# Tuning an antibody Fv against an NTF2 family protein

The starting design is an antibody Fv that sits across a helical stretch and neighbouring strands of a nuclear transport factor 2 family protein from Actinomycetospora. All structures and binding changes here are computed, not measured.

Target: MSTTVTEHPNVTALLEAFAALGEGDVGPSEALMTEDFVVVNHDNGAGDRHLVEGRDAFLGFLAGWAEFFEGTWAQRPLGIFGDDDHLVMLVHETGRRGDAVFDNRAVYVIEVRDGRWIRMDTYDRDREANAAFWDQVGVSGPPR

Starting design: VH: EVQLVQSGAEVKKPGASVKVSCKASGYRRRDFIIHWVRQAPGQGLEWMGRILLGSGITNYAQKFQGRVTMTRDTSISTAYMELSRLRSDDTAVYYCARLISGYWGQGTLVTVSS VL: QSVLTQPPSVSEAPRQRVTISCSGSSSNFEDMDVHWYQQLPGKAPKLLIYYDNFRAAGVSDRFSGSKSGTSASLAISGLQSEDEADYYCAATGGFPVIVVFGGGTKLTVL

Computed backbone of the complex, before any changes:
């Protein structure tokens, strides 16, 4: 893909936060989230949606990802689009735990107010494959 | 903002070990990735490995497996890279870096000579 | 194990455009992310492009990146004398975690 990424400030901020997060630094993301930030991971083949209420709760959710995936967790932005009120990010996510391989494409939709993130909804491409991964590793989602 | 500050230059004899430090400042994060990359005189960049500072998880390039050890001290936000059984072709500038975020230390020259 | 191939040098006149290639020989190159760095003499590298085509903060829009198949490219338009530097591609990803640098390309502005 040779498309120029963006000029909108909200898109630039997301890209920079995502790059920092890819190297384990949640600081830029934390600065952009409102205290009452909400994350909803929609039904991805496990039959349940996952709700995380609050910035601190979500940061806690992220804290164990590297250890759970044994240092292999990676997220790659495939495209970022947005304006004053919304951001959409196409993401390729991968990780391994033991012999189990997680390989997922997702859409993240972020609601923005005054440059800050108030809500994120995530939607996975292949619900059956994701459910199979979580069954294989014996949990219903990434650890908290 | 984010800065990576490395220890000073070292001169070593073949067979010795060297330990380079990299202090990360400006972070509010408990677990973050530091890469180690070296560059021999007149040569290109060579990845040595990486460490997650909070958990201590490491991954090493195959070339350095068995000779490199990466550690950290979380209380002072400092990563360390130790290279053992040095030889003359280990003479290089050693960088710590966050590759995707674009933060590089100033580099540490390690000279290995008899 | 993986190798990224860059031309050793490229040159072009001021105000023109140059492209620097980065070719992967690994079967999984398409699934890796490519980043580009500029290195001035005696300095640490500076990130220009990450995740194939996103510009780093403060980097001029004269720099752009692309990736297709087994090849990635850095393009520099409106060449200026201060663009003379070494340029490196790097690819990241895989299991176990892998980072590979290209051999570097010296850009001369004639």
């Amino acid at each position: 893909m040779s498309t120029t990424v963006t000029e909108h400030p909200n898109v630039t901020a997301l890209l920079e936060a995502f790059a920092a997060l890819g190297e384990g630094d949640v600081g830029p993301s934390e600065a952009l989230m409102t205290e009452d930030f909400v994350v909803v991971n929609h039904d991805n083949g496990a039959g349940d949606r996952h709700l995380v209420e609050g910035r601190d709760a979500f940061l806690g959710f992220l804290a164990g990802w590297a250890e759970f995936f044994e240092g292999t967790w990676a997220q790659r932005p495939l495209g970022i689009f947005g304006d004053d009120d919304h951001l959409v990010m196409l993401v390729h996510e991968t990780g391994r735990r033991g012999d189990a391989v997680f390989d997922n494409r997702a859409v993240y939709v972020i609601e923005v107010r005054d440059g800050r993130w108030i809500r994120m909804d995530t939607y996975d491409r292949d619900r059956e494959a994701n459910a199979a991964f979580w069954d294989q590793v014996g949990v219903s989602g990434p650890p908290r | 903002e984010v800065q990576l500050v490395q220890s000073g230059a070292e001169v070593k004899k073949p067979g010795a070990s060297v330990k380079v430090s990299c202090k990360a400042s400006g972070y509010r994060r408990r677990d973050f990735i530091i890469h180690w990359v070296r560059q021999a005189p007149g040569q290109g960049l060579e990845w040595m490995g990486r460490i997650l500072l909070g958990s201590g998880i490491t991954n090493y390039a195959q070339k350095f497996q068995g000779r490199v050890t990466m550690t950290r001290d979380t209380s002072i936000s400092t990563a360390y890279m130790e290279l053992s059984r040095l030889r003359s072709d280990d003479t290089a500038v050693y960088y710590c870096a966050r590759l995707i975020s674009g933060y590089w230390g100033q580099g540490t020259l390690v000279t290995v000579s008899s | 194990q993986s190798v990224l191939t860059q031309p050793p040098s490229v040159s072009e006149a001021p105000r023109q455009r140059v492209t620097i290639s980065c070719s992967g020989s690994s079967s999984n190159f398409e699934d890796m992310d490519v980043h580009w760095y500029q290195q001035l003499p005696g300095k640490a590298p500076k990130l220009l492009i990450y995740y194939d085509n996103f510009r780093a903060a403060g980097v001029s829009d004269r720099f752009s990146g692309s990736k297709s198949g087994t090849s990635a490219s850095l393009a520099i338009s409106g060449l200026q004398s201060e663009d003379e530097a070494d340029y490196y591609c790097a690819a990241t990803g895989g299991f176990p975690v892998i980072v590979v640098f290209g051999g570097g390309t010296k850009l001369t502005v004639l």

Numbering is sequential along each chain, and residues without a VH or VL label are the target's. The first and third VH loops surround Glu23. VL Tyr50, Tyr51 and Phe54 cover the nonpolar patch formed by the target's Leu15, Ala19 and Pro77.

## 1. VH p.Arg29Lys / VL p.Tyr50Trp / VL p.Tyr51Phe

VH Arg29 rests on Val26, VL Tyr50 on Leu15 and Ala19, and VL Tyr51 on Ala19 and Pro77. The variant is predicted to perform far worse than the parent sequence, meaning the best design so far. No reliable pose emerges to explain why these conservative-looking substitutions cost so much.

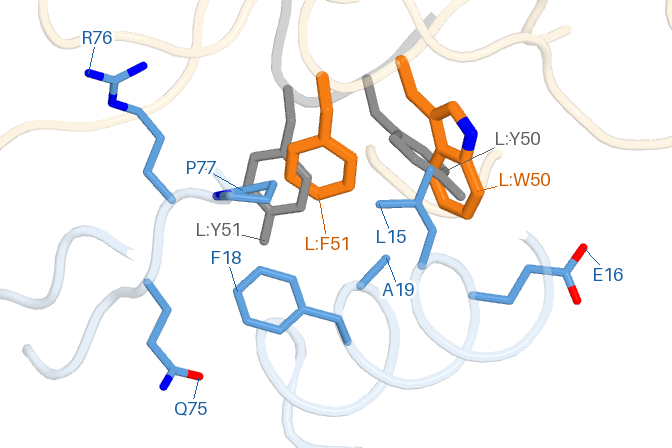
VL p.Tyr50Trp/p.Tyr51Phe near Leu15, Ala19 and Pro77, with old side chains gray, new ones orange and target residues blue. Dashes in these pictures mark polar contacts in a single prediction; the discussion ignores those that don't recur across predictions.

## 2. VH p.Asp31Asn

VH Asp31 only grazes Gly24. Predicted engagement remains steady, and the parent sequence stays. The asparagine brushes Gly24 and Asp25, suggesting that charge matters little at this edge.

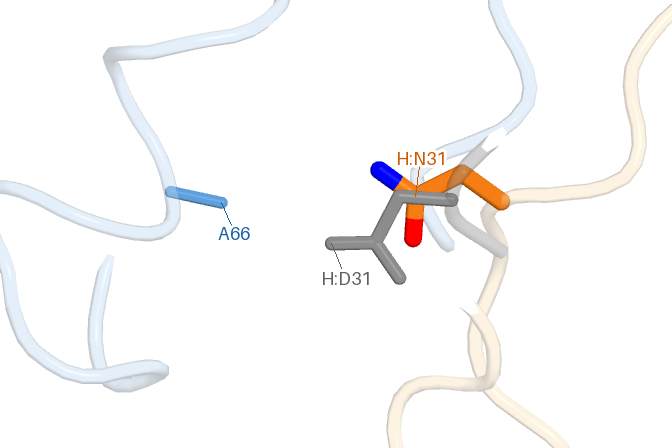
VH p.Asp31Asn, shown with Ala66.

## 3. VH p.Ile33Arg / VL p.Asn53Ile / VL p.Phe95Ile

VH Ile33 lies against Glu23, their backbones hydrogen-bonded. VL Asn53 skims the target's N-terminus, and VL Phe95 covers Thr72 and Arg96. Computed affinity decreases.

VH Arg33 adds a bond to the Gly22 backbone, VL Ile53 makes no lasting contact, and VL Ile95 shifts toward Thr94 and Gly95. VH Arg98 loses Glu23, perhaps crowded out by the new arginine.

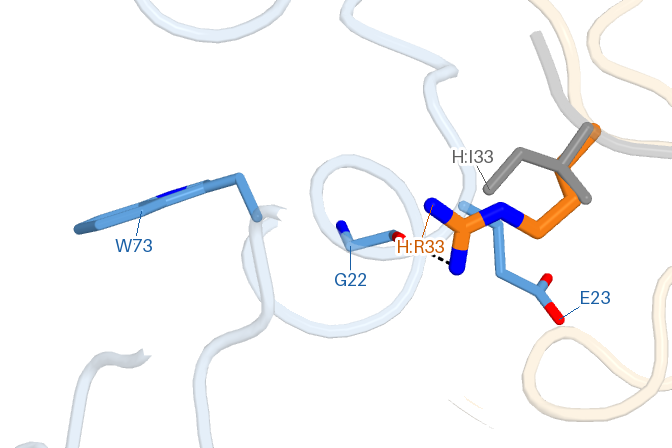
VH p.Ile33Arg beside Gly22, Glu23 and Trp73.

## 4. VH p.Arg29Leu/p.Ile33Val/p.Ile100Gly

VH Arg29 touches Val26, both isoleucines hold Glu23, and VH Ile100 also meets Ala19. My read of the prediction is a large loss in affinity. There is no dependable pose, but trimming both isoleucines plausibly weakens the enclosure around Glu23.

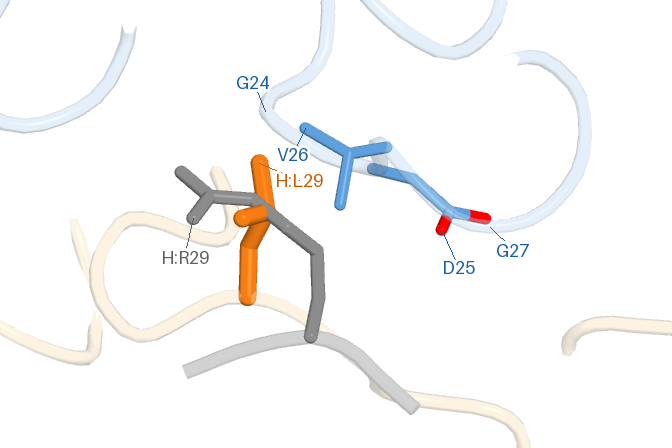
VH p.Arg29Leu near Asp25 and Val26.

## 5. VH p.Asn59Arg / VH p.Leu99Phe / VL p.Val97Lys

VH Asn59 has no stable contact, VH Leu99 bonds to Glu23 through its backbone, and VL Val97 grazes Gly71 and Thr72. Set against the parent sequence, the variant is modelled as a much weaker binder. Its placement is uncertain, so blaming added bulk or charge is only a guess.

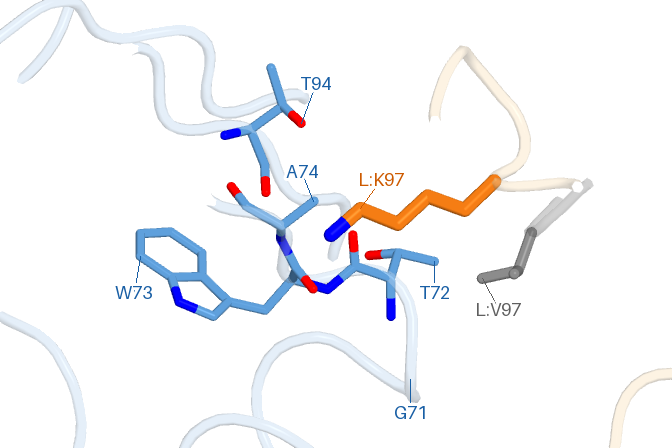
VL p.Val97Lys, laid onto the earlier pose near Gly71 and Thr72.

## 6. VH p.Tyr27Leu/p.Arg98Glu

VH Tyr27 leans on Asp25, and VH Arg98 on Glu23. According to the prediction, the variant binds far worse. No trustworthy pose results, though a glutamate facing these acidic residues would probably be repelled.

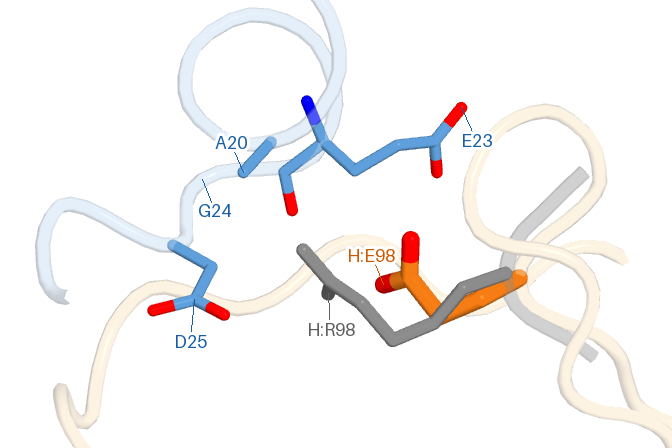
VH p.Arg98Glu near Glu23 and Asp25.

## 7. VH p.Ser101Thr / VL p.Asn53Glu / VL p.Phe54Tyr

VH Ser101 hydrogen-bonds to Glu23, VL Asn53 skims the target's N-terminus, and VL Phe54 covers Leu15, Pro77 and Ile80. The variant is predicted to perform better and becomes the parent sequence.

VH Thr101 keeps the Glu23 bonds and adds packing against Ala19 and Ala20. VL Glu53 has no stable partner, and VL Tyr54 retains only Leu15. Threonine's extra methyl group may explain the gain, but it is not tested alone.

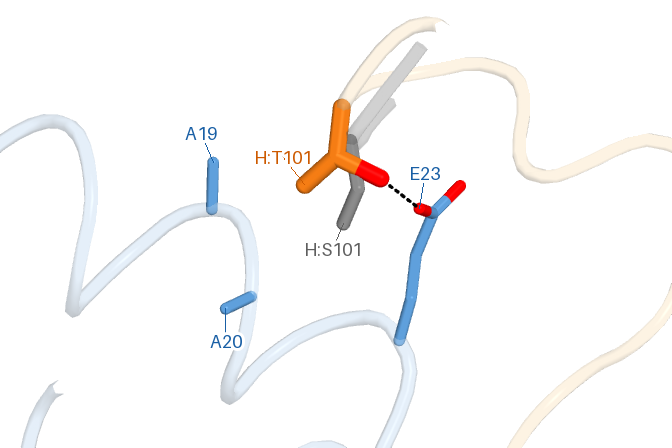
VH p.Ser101Thr beside Ala19, Ala20 and Glu23.

## 8. VH p.Ile33Leu / VH p.Ile57Leu / VL p.Tyr51Thr

VH Ile33 holds Glu23, VH Ile57 meets Glu70 and Gly71, and VL Tyr51 now spans Phe18, Ala19 and Pro77. Predicted engagement fades sharply.

The leucines keep Glu23 and Glu70, but VL Thr51 reaches only Pro77, and a salt bridge from VH Arg28 to Glu30 disappears. Losing the ring probably leaves the helix poorly covered.

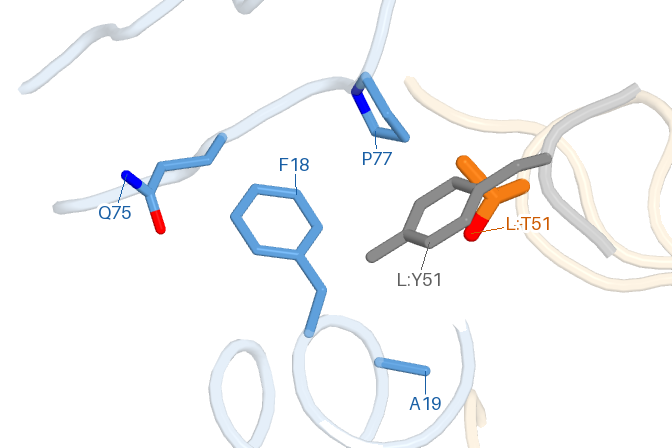
VL p.Tyr51Thr near Phe18, Ala19 and Pro77.

## 9. VL p.Asp31Pro/p.Tyr51Glu

VL Asp31 makes a backbone hydrogen bond to Arg76, while VL Tyr51 covers Phe18, Ala19 and Pro77. Computed affinity falls steeply. No convincing pose is found. Proline may distort the loop, and a carboxylate would suit the nonpolar patch poorly.

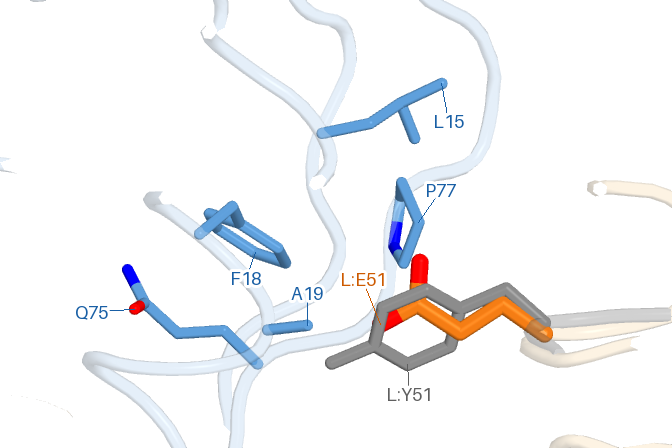
VL p.Tyr51Glu, laid onto the earlier pose near Phe18, Ala19 and Pro77.

## 10. VH p.Tyr27Phe / VH p.Phe32Tyr / VL p.Tyr51Val

VH Tyr27 grazes Asp25, VH Phe32 presses against it, and VL Tyr51 occupies its nonpolar patch. I read the prediction as a large loss in affinity.

Both new VH rings contact Asp25, but VL Val51 retains only Pro77. The resemblance to threonine suggests that this position needs reach as well as nonpolar character.

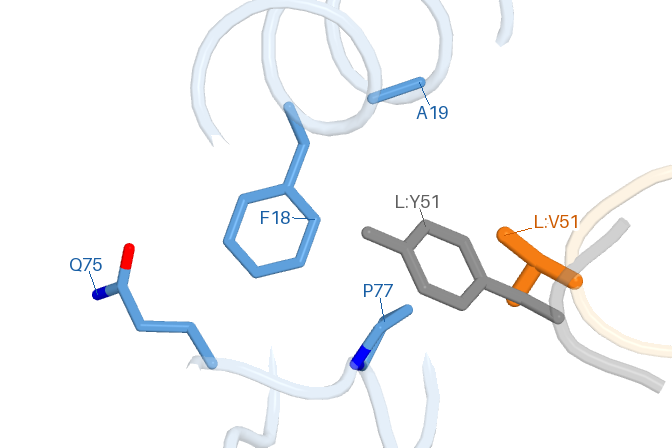
VL p.Tyr51Val near Phe18, Ala19 and Pro77.

## 11. VH p.Phe32Ile / VL p.Phe95Trp

VH Phe32 rests on Asp25, and VL Phe95 on Thr72 and Arg96. Set against the parent sequence, the variant is a stronger predicted binder and replaces it.

VH Ile32 only brushes Glu23 and Gly24, while VL Trp95 keeps the same partners. Its broader ring may cover them better, but the contacts do not settle which substitution helps.

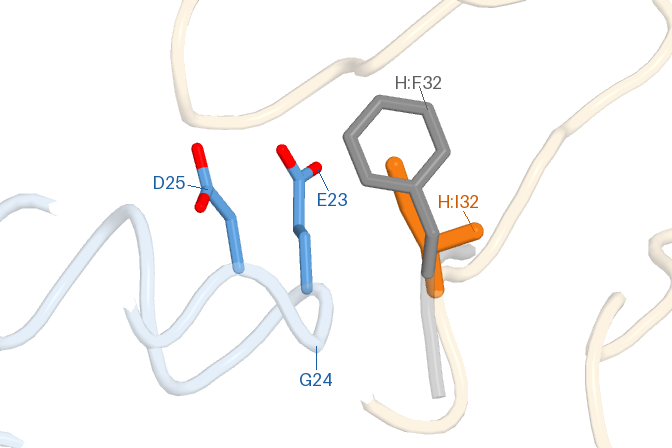
VH p.Phe32Ile beside Glu23, Gly24 and Asp25.

## 12. VL p.Asp33Ser

VL Asp33 lies against Arg76 and forms a salt bridge with it. According to the prediction, the variant binds better, so it is carried forward.

The serine scarcely reaches Arg76, and VL Asp31 takes over the salt bridge. One carboxylate may serve this arginine better than two neighbouring ones that repel each other.

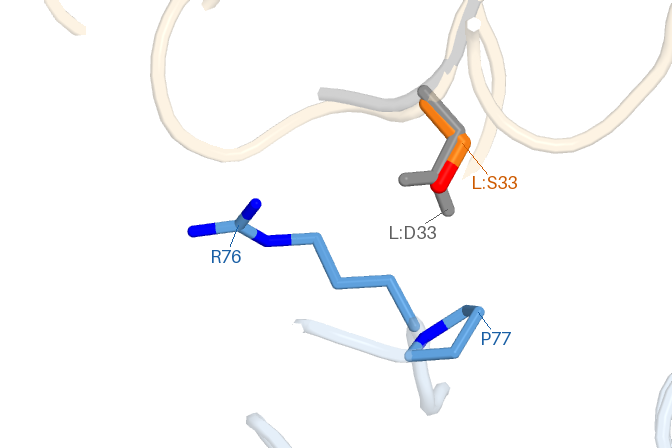
VL p.Asp33Ser beside Arg76 and Pro77.

## 13. VH p.Ile100Leu / VL p.Tyr50Arg

VH Ile100 contacts Ala19 and Glu23, and VL Tyr50 covers Leu15 and Ala19. The variant is predicted to perform on par with the parent sequence, which stays.

VH Leu100 adds Gly22, while VL Arg50 trades Leu15 for a salt bridge to Glu16. The gains and losses may cancel.

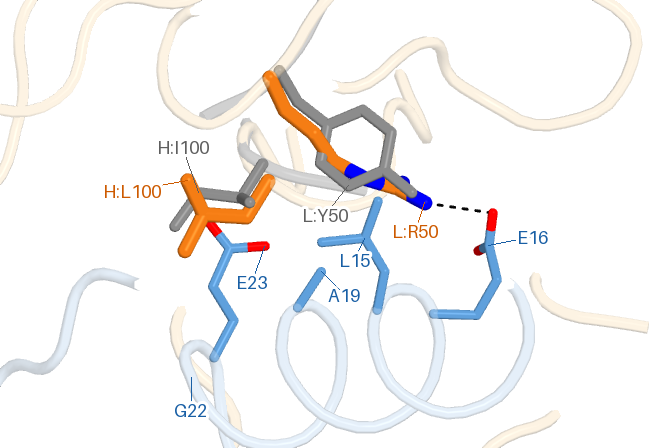
VH p.Ile100Leu / VL p.Tyr50Arg near Leu15, Glu16, Ala19 and Glu23.

## 14. VH p.Asp31Asn

VH Asp31 now grazes Glu23 and Gly24. Modelled engagement holds steady, and the substitution is not kept. The asparagine again brushes Gly24 and Asp25. Glu23 loses a salt bridge with VH Arg98 but gains a hydrogen bond from VH His35, possibly an even exchange.

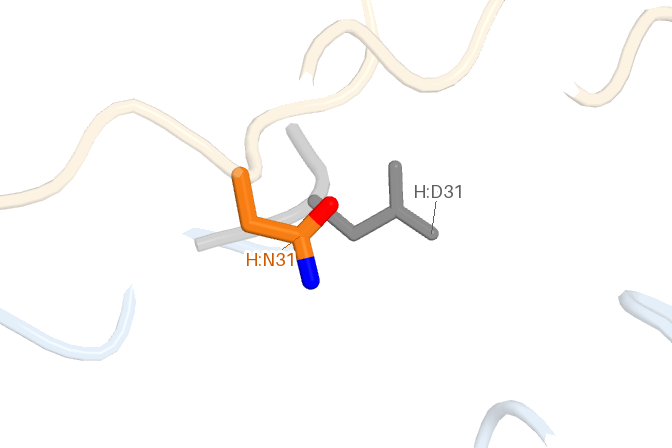
VH p.Asp31Asn, with no target residue close enough to draw.

## 15. VH p.Asp31Gly / VH p.Ile57Leu / VL p.Arg55Phe

VH Asp31 lightly touches Glu23 and Gly24, VH Ile57 skims Glu70 and Gly71, and VL Arg55 grazes Thr4 and Val5. Computed affinity roughly matches that of the parent sequence, which is retained.

VH Gly31 brushes Gly24, VH Leu57 settles against Glu70, and VL Phe55 has no lasting contact. Glu23 swaps its bonds with VH Thr101 for one with VH His35, which may compensate.

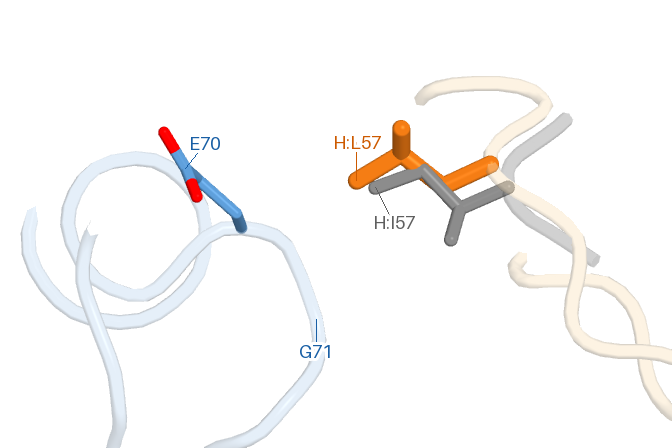
VH p.Ile57Leu beside Glu70 and Gly71.

## 16. VH p.Arg29Asp/p.Leu99Glu

VH Arg29 just reaches Val26, and the VH Leu99 backbone bonds to Glu23. My read of the prediction is a loss in affinity.

VH Glu99 keeps that bond, and VH Asp29 grazes Gly24 and Val26. The contacts do not explain the loss, but added negative charge near Glu23 and Asp25 could.

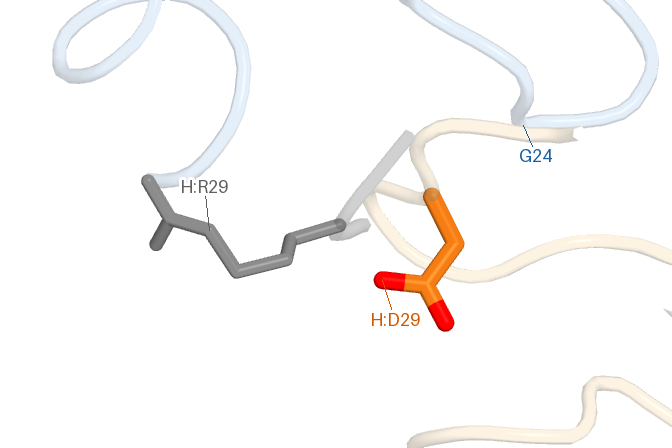
VH p.Arg29Asp near Gly24.

## The resulting design and its lessons

The best design comes from trial 12 and is predicted to bind far better than the start. It carries VH p.Phe32Ile/p.Ser101Thr and VL p.Asp33Ser/p.Asn53Glu/p.Phe54Tyr/p.Phe95Trp.

Final design: VH: EVQLVQSGAEVKKPGASVKVSCKASGYRRRDIIIHWVRQAPGQGLEWMGRILLGSGITNYAQKFQGRVTMTRDTSISTAYMELSRLRSDDTAVYYCARLITGYWGQGTLVTVSS VL: QSVLTQPPSVSEAPRQRVTISCSGSSSNFEDMSVHWYQQLPGKAPKLLIYYDEYRAAGVSDRFSGSKSGTSASLAISGLQSEDEADYYCAATGGWPVIVVFGGGTKLTVL

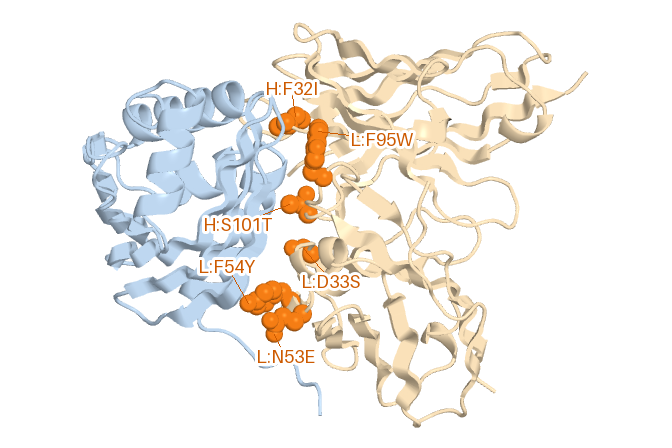
The final complex, with the target pale blue, the binder pale orange and side chains that differ from the start as orange spheres.

The predictions favor enclosing Glu23 with backbone hydrogen bonds from VH positions 33 and 99 to 101, aliphatic side chains at VH 33 and 100, arginine at VH 98 and threonine at VH 101. They also favor tyrosine at VL 51 over Phe18, Ala19 and Pro77, a large aromatic at VL 95 against Thr72 and Arg96, and VL Asp31 paired with Arg76 beside a small, neutral VL 33. VH 31 tolerates change.

They argue against adding acids near Glu23, stripping the side chains around it, or replacing VL Tyr51, although each of these warnings rests on substitutions tested in combination.